The target is an ESAT-6-like protein from Listeria.

Target sequence: MAGVVRLSPDELRSKSQTYDRSANEIDQILSTLTNLQNELHDIWEGQAMQQFEAQFGELKPKVQSFSDLLNQIGGQLRDVAQIVEETDQQIAGKMGFQ

Starting antibody Fv, with its heavy chain (HC) and light chain (LC) each numbered sequentially: VH: DVQLVESGGGLVQPGGSRKLSCAASGFTFKIYDMHWVRQAPEKGLEWVAYISEDGTITYYADTVKGRFTISRDNPKNTLFLQMTSLRSEDTAMYYCARNEYTQNNYTFAMGVWGAGTTVTVSS VL: DIQLTQSPASLAVSLGQRVTISCRASESVSIGSKNYLQWYQQKPGQPPKLLIYAASNLESGVPARFSGSGSGTDFSLNIHPVEEDDIAMYFCQQGFSNPLTFGGGTKLEIK

The predicted pose of the binder on its target:
Amino acid sequence: MAGVVRLSPDELRSKSQTYDRSANEIDQILSTLTNLQNELHDIWEGQAMQQFEAQFGELKPKVQSFSDLLNQIGGQLRDVAQIVEETDQQIAGKMGFQ
Amino acid sequence: DVQLVESGGGLVQPGGSRKLSCAASGFTFKIYDMHWVRQAPEKGLEWVAYISEDGTITYYADTVKGRFTISRDNPKNTLFLQMTSLRSEDTAMYYCARNEYTQNNYTFAMGVWGAGTTVTVSS
Amino acid sequence: DIQLTQSPASLAVSLGQRVTISCRASESVSIGSKNYLQWYQQKPGQPPKLLIYAASNLESGVPARFSGSGSGTDFSLNIHPVEEDDIAMYFCQQGFSNPLTFGGGTKLEIK
């Protein structure tokens, strides 16, 4: 377990933002692909297109869940940062540093 | 108290340059992404630029690409906007704004704003 | 670029009434349950103040008479009951994709 000196709440919060930025990038990719799917629907007909649409329909919620997970991880890292700060304050109070 | 204070505005001739500063206090500046937003007189809000907390990612509105550069000096808790090739349509109040990153807020909302600094581009 | 169209551009209401301000996006700013849409209040001579983030989440310190709803391309800000302190411009803003954009604004007055 890393010592208190090596765990910075500020760095943890900073690094957590990569997860939220990555989630947004995935959301934008999914929006682009959704728009393309609609475009293909307008110009492509038949059973092959229907199968392709069904596959995309199954893919889309999985990608959304992954993006949501990235946001959850970012939030969890921020929760850890808060716990570390609160613990450090409690230790300082116990030691009478006032 | 959390505070952002812009400075460096003023009167500038067309084609001129100006560097705006935004001094941050009351929070850990280096962990927050930041924005510049402007508002022409009696007009709406226009997003101008974004910079990530470590300065490695920047985005610009099309209206300012190639002319404006956002930067930051984290040791000095300061955000900058370098403006060049200024045009009359750049006349506005310029705000710096803090991007909000909370457990439930990751939608690029801007929760802390400065009072703004005015840039007037006029011959 | 995602354009945001607010309506109405201005309105005047009596104290205590309900106000609904609409924001329509040219493309979806939502993915699943995520809504990259914010509302701001701006009083004369002041910077904008965040009211609502992610379409429906009330920013800390904002009165409960403000609420937000919507998804996809259609969003609303609701104020009920309207109070004198609510005289301001209101802006929506999308955070989904660059460039970030604001709506044209809605001016609220009390008659």

All structures and binding outcomes here are predictions from a computer model, not measurements.

## Design 1

HC p.Asp33Phe/p.Gln103Glu is predicted to impair binding severely. Originally, HC Asp33 forms a salt bridge with target Arg21, and HC Gln103 hydrogen-bonds to target Asp79. Phenylalanine cannot make that bridge, and glutamate could repel Asp79, but the mutant's placement is too uncertain to test either explanation. The starting antibody remains the incumbent, the best design so far.

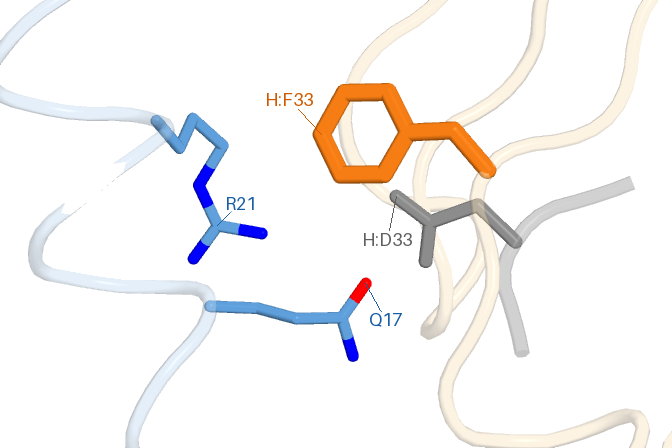
HC p.Asp33Phe near target Gln17 and Arg21, with the old side chain gray, the new one orange and target residues blue. Only one of the repeated predictions is pictured each time, with dashes for its possible hydrogen bonds; the text goes by what most predictions agree on, which may be fewer bonds.

## Design 2

With LC p.Gly32Arg/p.Tyr36Gly, computed binding goes down. Arg32 reaches further than glycine, resting against target Gln64 and pairing with Asp68, but LC Lys34 loses its own bridge to that aspartate. Gly36 gives up the tyrosine's packing against target Asn24 and hydrogen bond to Asp27. The new salt bridge may simply displace an old one.

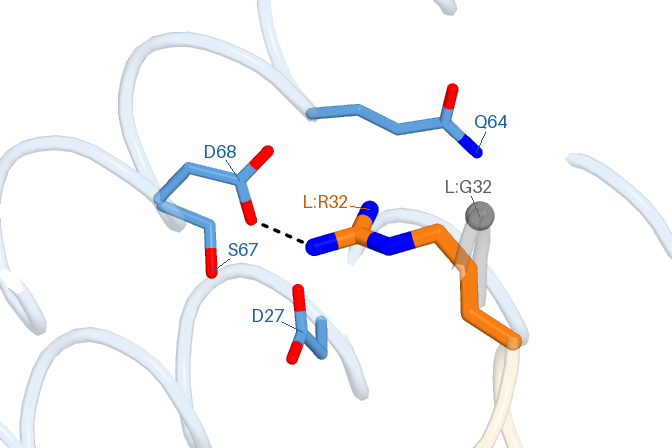
LC p.Gly32Arg with target Asp27, Gln64, Ser67 and Asp68.

## Design 3

HC p.Ser52Thr/p.Tyr106Ile improves the modelled interface and becomes the incumbent. In CDR-H2, serine only grazes target Arg21, whereas threonine, with its extra methyl group, sits against it. In CDR-H3, Ile106 keeps the tyrosine's contact with target Asp20 but lets go of Asn71. Closer packing around Arg21 is a plausible benefit, though neither mutation is tested alone.

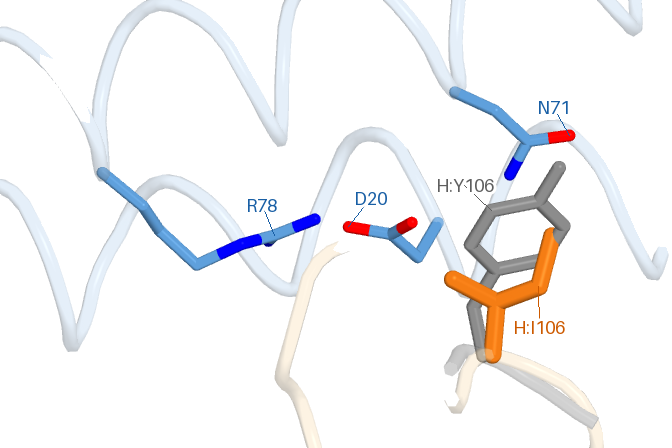
HC p.Tyr106Ile with target Asp20, Asn71 and Arg78.

## Design 4

LC p.Ile31Val/p.Asn98Gln is predicted to improve binding, so both mutations carry forward. The shorter Val31 in CDR-L1 still meets target Asp27 but withdraws from Leu30 and Ser31. Gln98 in CDR-L3 just reaches target Gln28, where asparagine had no stable contact. These contacts do not explain the gain.

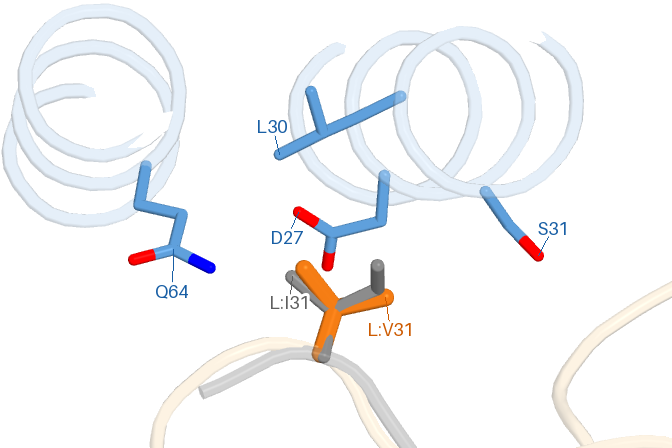
LC p.Ile31Val with target Asp27, Leu30, Ser31 and Gln64.

## Design 5

The modelled interface deteriorates with HC p.Asp33Ser/LC p.Tyr36Phe. Ser33 drops the salt bridge to target Arg21, which picks up a hydrogen bond from HC Tyr50. Phe36 still lies against target Asn24 but lacks the hydroxyl that bonded to Asp27. Either lost polar contact could be responsible, and the incumbent stays.

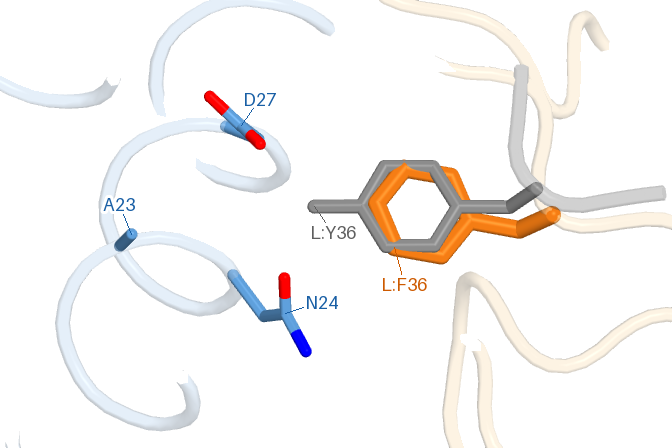
LC p.Tyr36Phe with target Ala23, Asn24 and Asp27.

## Design 6

HC p.Tyr101Met/p.Ile106Tyr leaves computed binding essentially unchanged and is not kept. Flexible Met101 covers target Gln17 and Arg78 as the tyrosine did. The restored Tyr106 extends beyond target Asp20 to Gln17 and Arg21, while HC Gln103 loses its bond to target Asp79. These CDR-H3 positions seem to accept different bulky side chains.

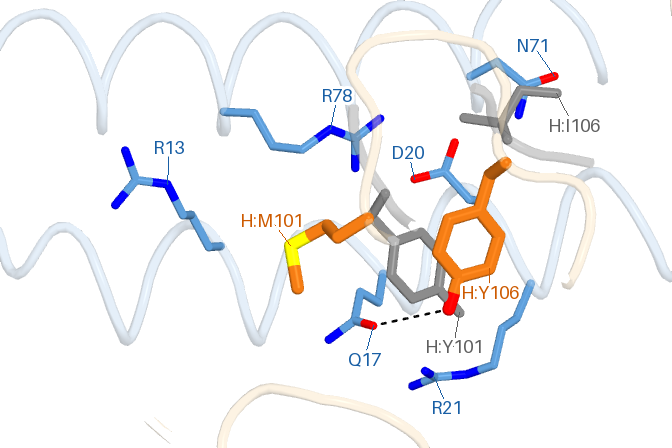
HC p.Tyr101Met/p.Ile106Tyr with target Arg13, Gln17, Asp20, Arg21, Asn71 and Arg78.

## Design 7

Computed binding falls sharply with HC p.Tyr59Val/LC p.Phe96Val. HC position 59 loses only a faint contact with target Glu25. LC Phe96, however, lay across target Asp27, Gln28 and Ser31 while its backbone hydrogen-bonded to Asn24 and Gln28. Valine merely brushes that surface, making the missing ring the likelier cause.

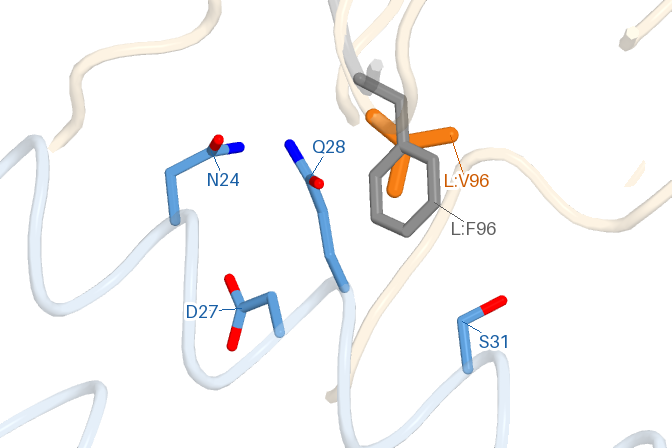
LC p.Phe96Val with target Asn24, Asp27, Gln28 and Ser31.

## Design 8

HC p.Tyr32Arg/LC p.Tyr36Glu causes a large drop in predicted binding. Arg32 loses the tyrosine's light touch on target Gln17. Glu36 hardly reaches target Asn24 and no longer bonds to Asp27, which its negative charge would tend to repel. HC Ile106 and Phe108 also lose their packing, suggesting that the disturbance spreads into CDR-H3.

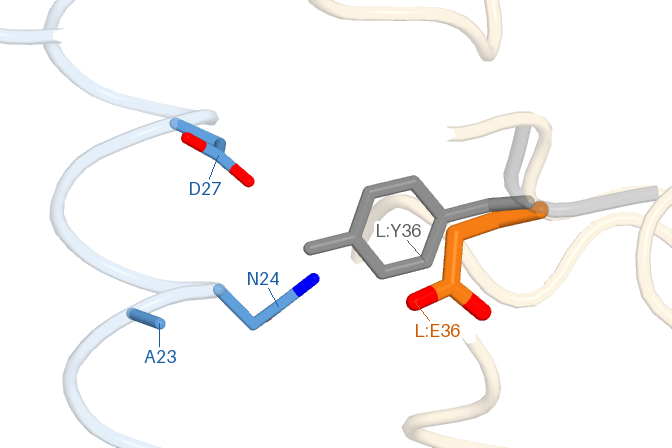
LC p.Tyr36Glu with target Ala23, Asn24 and Asp27.

## Design 9

With HC p.Thr52Ser/LC p.Tyr36Arg, the modelled interface deteriorates badly. Ser52 retreats to a marginal contact with target Arg21. Arg36 looks well matched, hydrogen-bonding to target Asn24 and forming a salt bridge with Asp27, but the ring's packing is gone. Complementary charge may be a poor substitute for tyrosine's shape, although the HC reversion could share the blame.

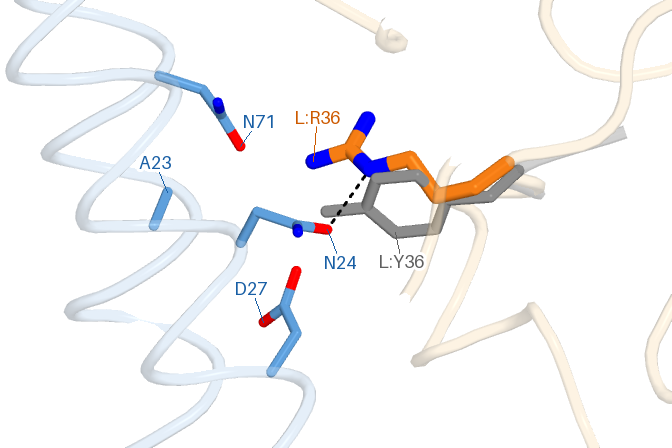
LC p.Tyr36Arg with target Ala23, Asn24, Asp27 and Asn71.

## Design 10

HC p.Asp33Ser/p.Asn105Tyr raises computed binding, making this the new incumbent. Ser33 has no stable target contact, but as the aspartate's bridge disappears, HC Tyr50 hydrogen-bonds to target Arg21 and HC Ile106 settles against it. Tyr105 skims target Asp20 and Asn71, adding little to asparagine's lack of contact. The Asp33 bridge is evidently dispensable here, which points toward LC Phe36 as the liability in design 5.

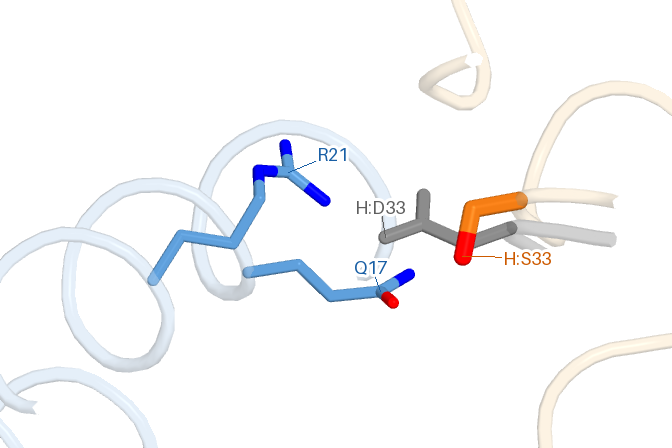
HC p.Asp33Ser with target Gln17 and Arg21.

## Design 11

HC p.Asn104Gly/LC p.Phe96Ile is predicted to impair binding. HC position 104 is peripheral, with only slight contact before and after. LC Ile96 preserves the backbone hydrogen bonds to target Asn24 and Gln28 but loses the ring's packing on Asp27, Gln28 and Ser31. Together with design 7, this suggests that a branched aliphatic side chain cannot replace the broad aromatic face.

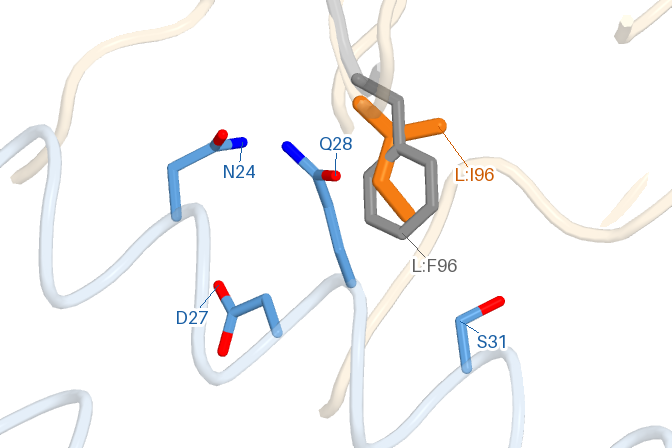
LC p.Phe96Ile with target Asn24, Asp27, Gln28 and Ser31.

## Design 12

Predicted binding suffers heavily under HC p.Ile31Gln/p.Thr52Arg. Gln31 in CDR-H1 keeps isoleucine's contact with target Asp10 but loses Arg13 and the backbone hydrogen bond to Gln17. Arg52 gains a salt bridge to target Glu25, yet puts a positive charge beside Arg21, where threonine was neutral. Repulsion and lost packing probably outweigh the new bridge.

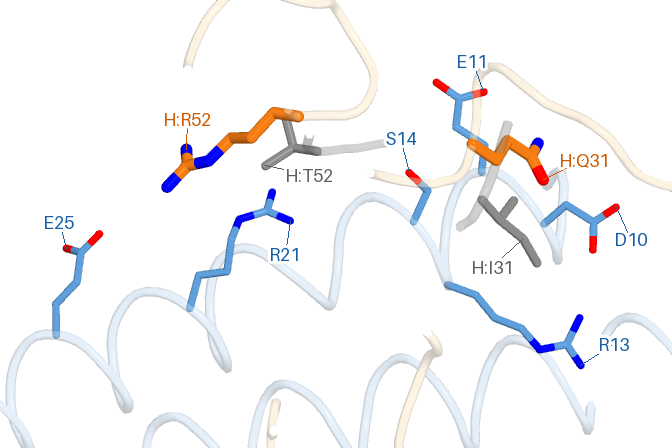
HC p.Ile31Gln/p.Thr52Arg with target Asp10, Arg13, Ser14, Arg21 and Glu25.

## Design 13

For HC p.Thr102Gln/LC p.Val31His, computed binding goes down. HC Thr102 nestled against target Asp20 and Arg78, with a backbone hydrogen bond to the latter, whereas glutamine only grazes Arg78. Neighboring HC Gln103 gains hydrogen bonds, apparently without compensating. LC His31 touches target Asp27 as valine did, so the HC mutation is the more obvious suspect.

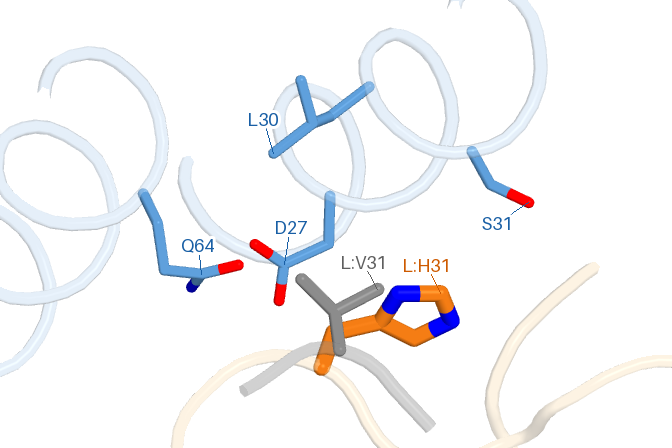
LC p.Val31His with target Asp27, Leu30, Ser31 and Gln64.

## Design 14

HC p.Ser33Glu/p.Tyr101Glu makes no appreciable difference to predicted binding, and the incumbent holds. Unlike serine, Glu33 bonds to target Gln17 and bridges to Arg21, though HC Tyr50 loses its bond to that arginine. Glu101 gives up the tyrosine's packing against target Arg13 and Arg78 and forms no salt bridge with either. Gains and losses may cancel.

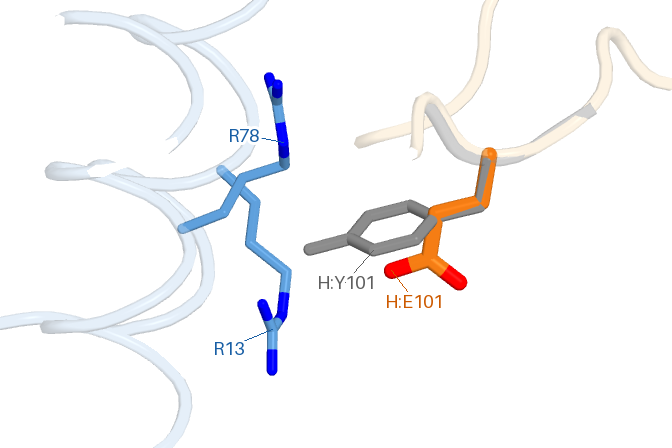
HC p.Tyr101Glu with target Arg13 and Arg78.

## Design 15

HC p.Thr28Ile/LC p.Ser97Phe weakens the modelled interface. Ile28 turns a slight contact with target Asp10 into a fuller one, and Phe97 lies against target Gln28 as serine did. The contacts offer no clear reason for the decline, though both mutations put hydrophobic groups beside polar residues.

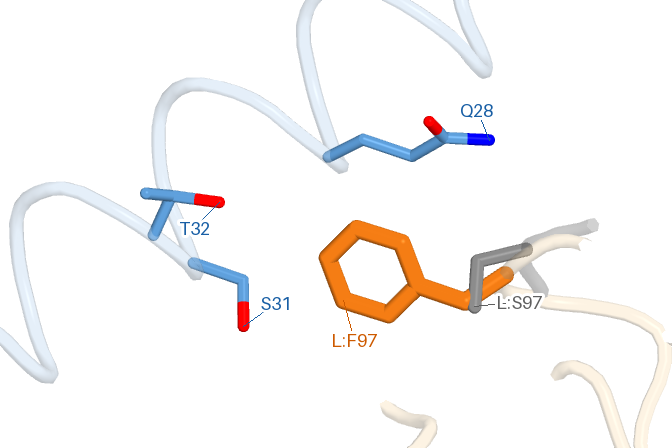
LC p.Ser97Phe with target Gln28, Ser31 and Thr32.

## Design 16

HC p.Glu53Asn/LC p.Tyr36Arg is predicted to impair binding greatly. Neutral Asn53 hydrogen-bonds to target Ser14 but forfeits glutamate's packing and its salt bridge to Arg21, which also loses its bond with HC Tyr50. Arg36 again pairs with target Asp27, this time also resting on Asn24. Both mutations may contribute, with the loss of Arg21's polar partners the most visible cost.

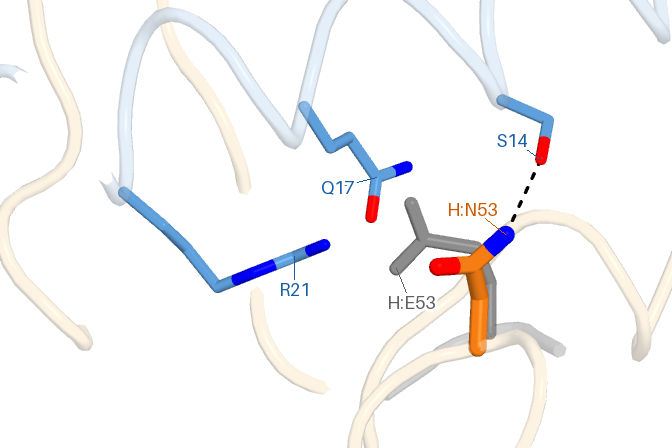
HC p.Glu53Asn with target Ser14, Gln17 and Arg21.

## Design 17

With HC p.Ile106Phe/LC p.Tyr36Met, computed binding drops steeply. Phe106 retains isoleucine's contacts with target Asp20 and Arg21 and adds Gln17. Met36 makes only glancing contact with target Asn24 and Asp27, and LC Phe96 loses its backbone bond to Asn24. Since design 6 tolerated a ring at HC position 106, removing LC Tyr36 is the likelier cause.

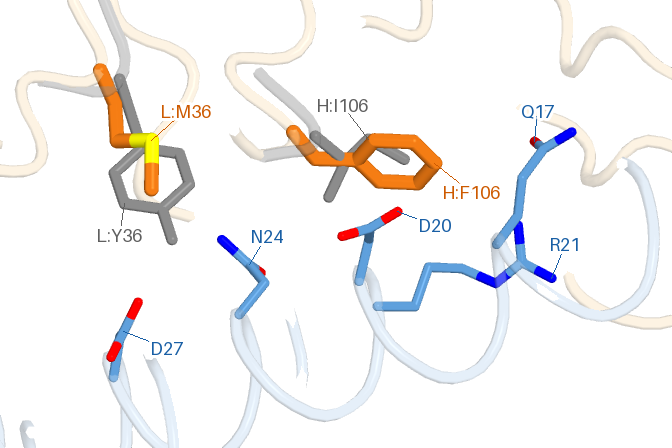
HC p.Ile106Phe/LC p.Tyr36Met with target Gln17, Asp20, Arg21, Asn24 and Asp27.

## The overall best

Design 10 ranks highest, with a confidently modelled interface and far better predicted binding than the start. It carries HC p.Asp33Ser/p.Ser52Thr/p.Asn105Tyr/p.Tyr106Ile and LC p.Ile31Val/p.Asn98Gln.

Final sequence: VH: DVQLVESGGGLVQPGGSRKLSCAASGFTFKIYSMHWVRQAPEKGLEWVAYITEDGTITYYADTVKGRFTISRDNPKNTLFLQMTSLRSEDTAMYYCARNEYTQNYITFAMGVWGAGTTVTVSS VL: DIQLTQSPASLAVSLGQRVTISCRASESVSVGSKNYLQWYQQKPGQPPKLLIYAASNLESGVPARFSGSGSGTDFSLNIHPVEEDDIAMYFCQQGFSQPLTFGGGTKLEIK

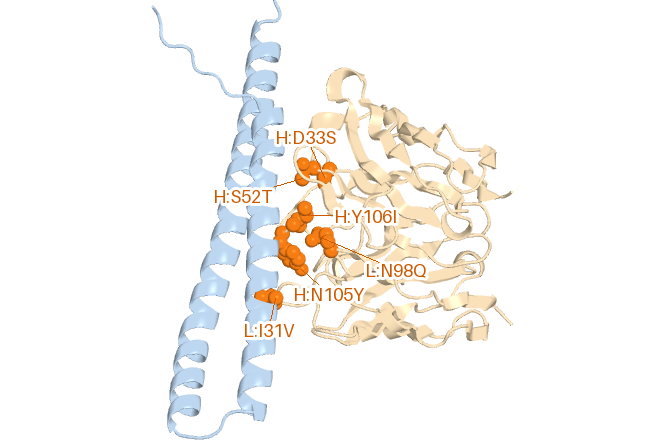
The final complex, with the target pale blue, the binder pale orange and side chains that differ from the start shown as orange spheres.

## What the target wants

Mutations came in pairs, so individual preferences are inferences. On this polar, helical surface, the predictions favor two LC aromatics. Tyr36 supplies a ring for target Asn24 and a hydroxyl for Asp27, while Phe96 covers Asp27, Gln28 and Ser31. Every design replacing either loses ground. LC Lys34, never mutated, adds salt bridges to target Asp27 and Asp68, and small side chains suffice at LC positions 31 and 97.

Around target Arg21, the predictions favor an acidic HC Glu53 and a compact, neutral Thr52, with Tyr50 providing a hydrogen bond. HC position 33 need not be charged. HC Ile31 supplies hydrophobic packing against target Asp10 and Arg13, and the short HC Thr102 fits against Asp20 and Arg78. HC positions 101 and 106 appear more forgiving.

The predictions argue against positive charge beside target Arg21, negative charge facing Asp27, and new salt bridges bought at the expense of established contacts.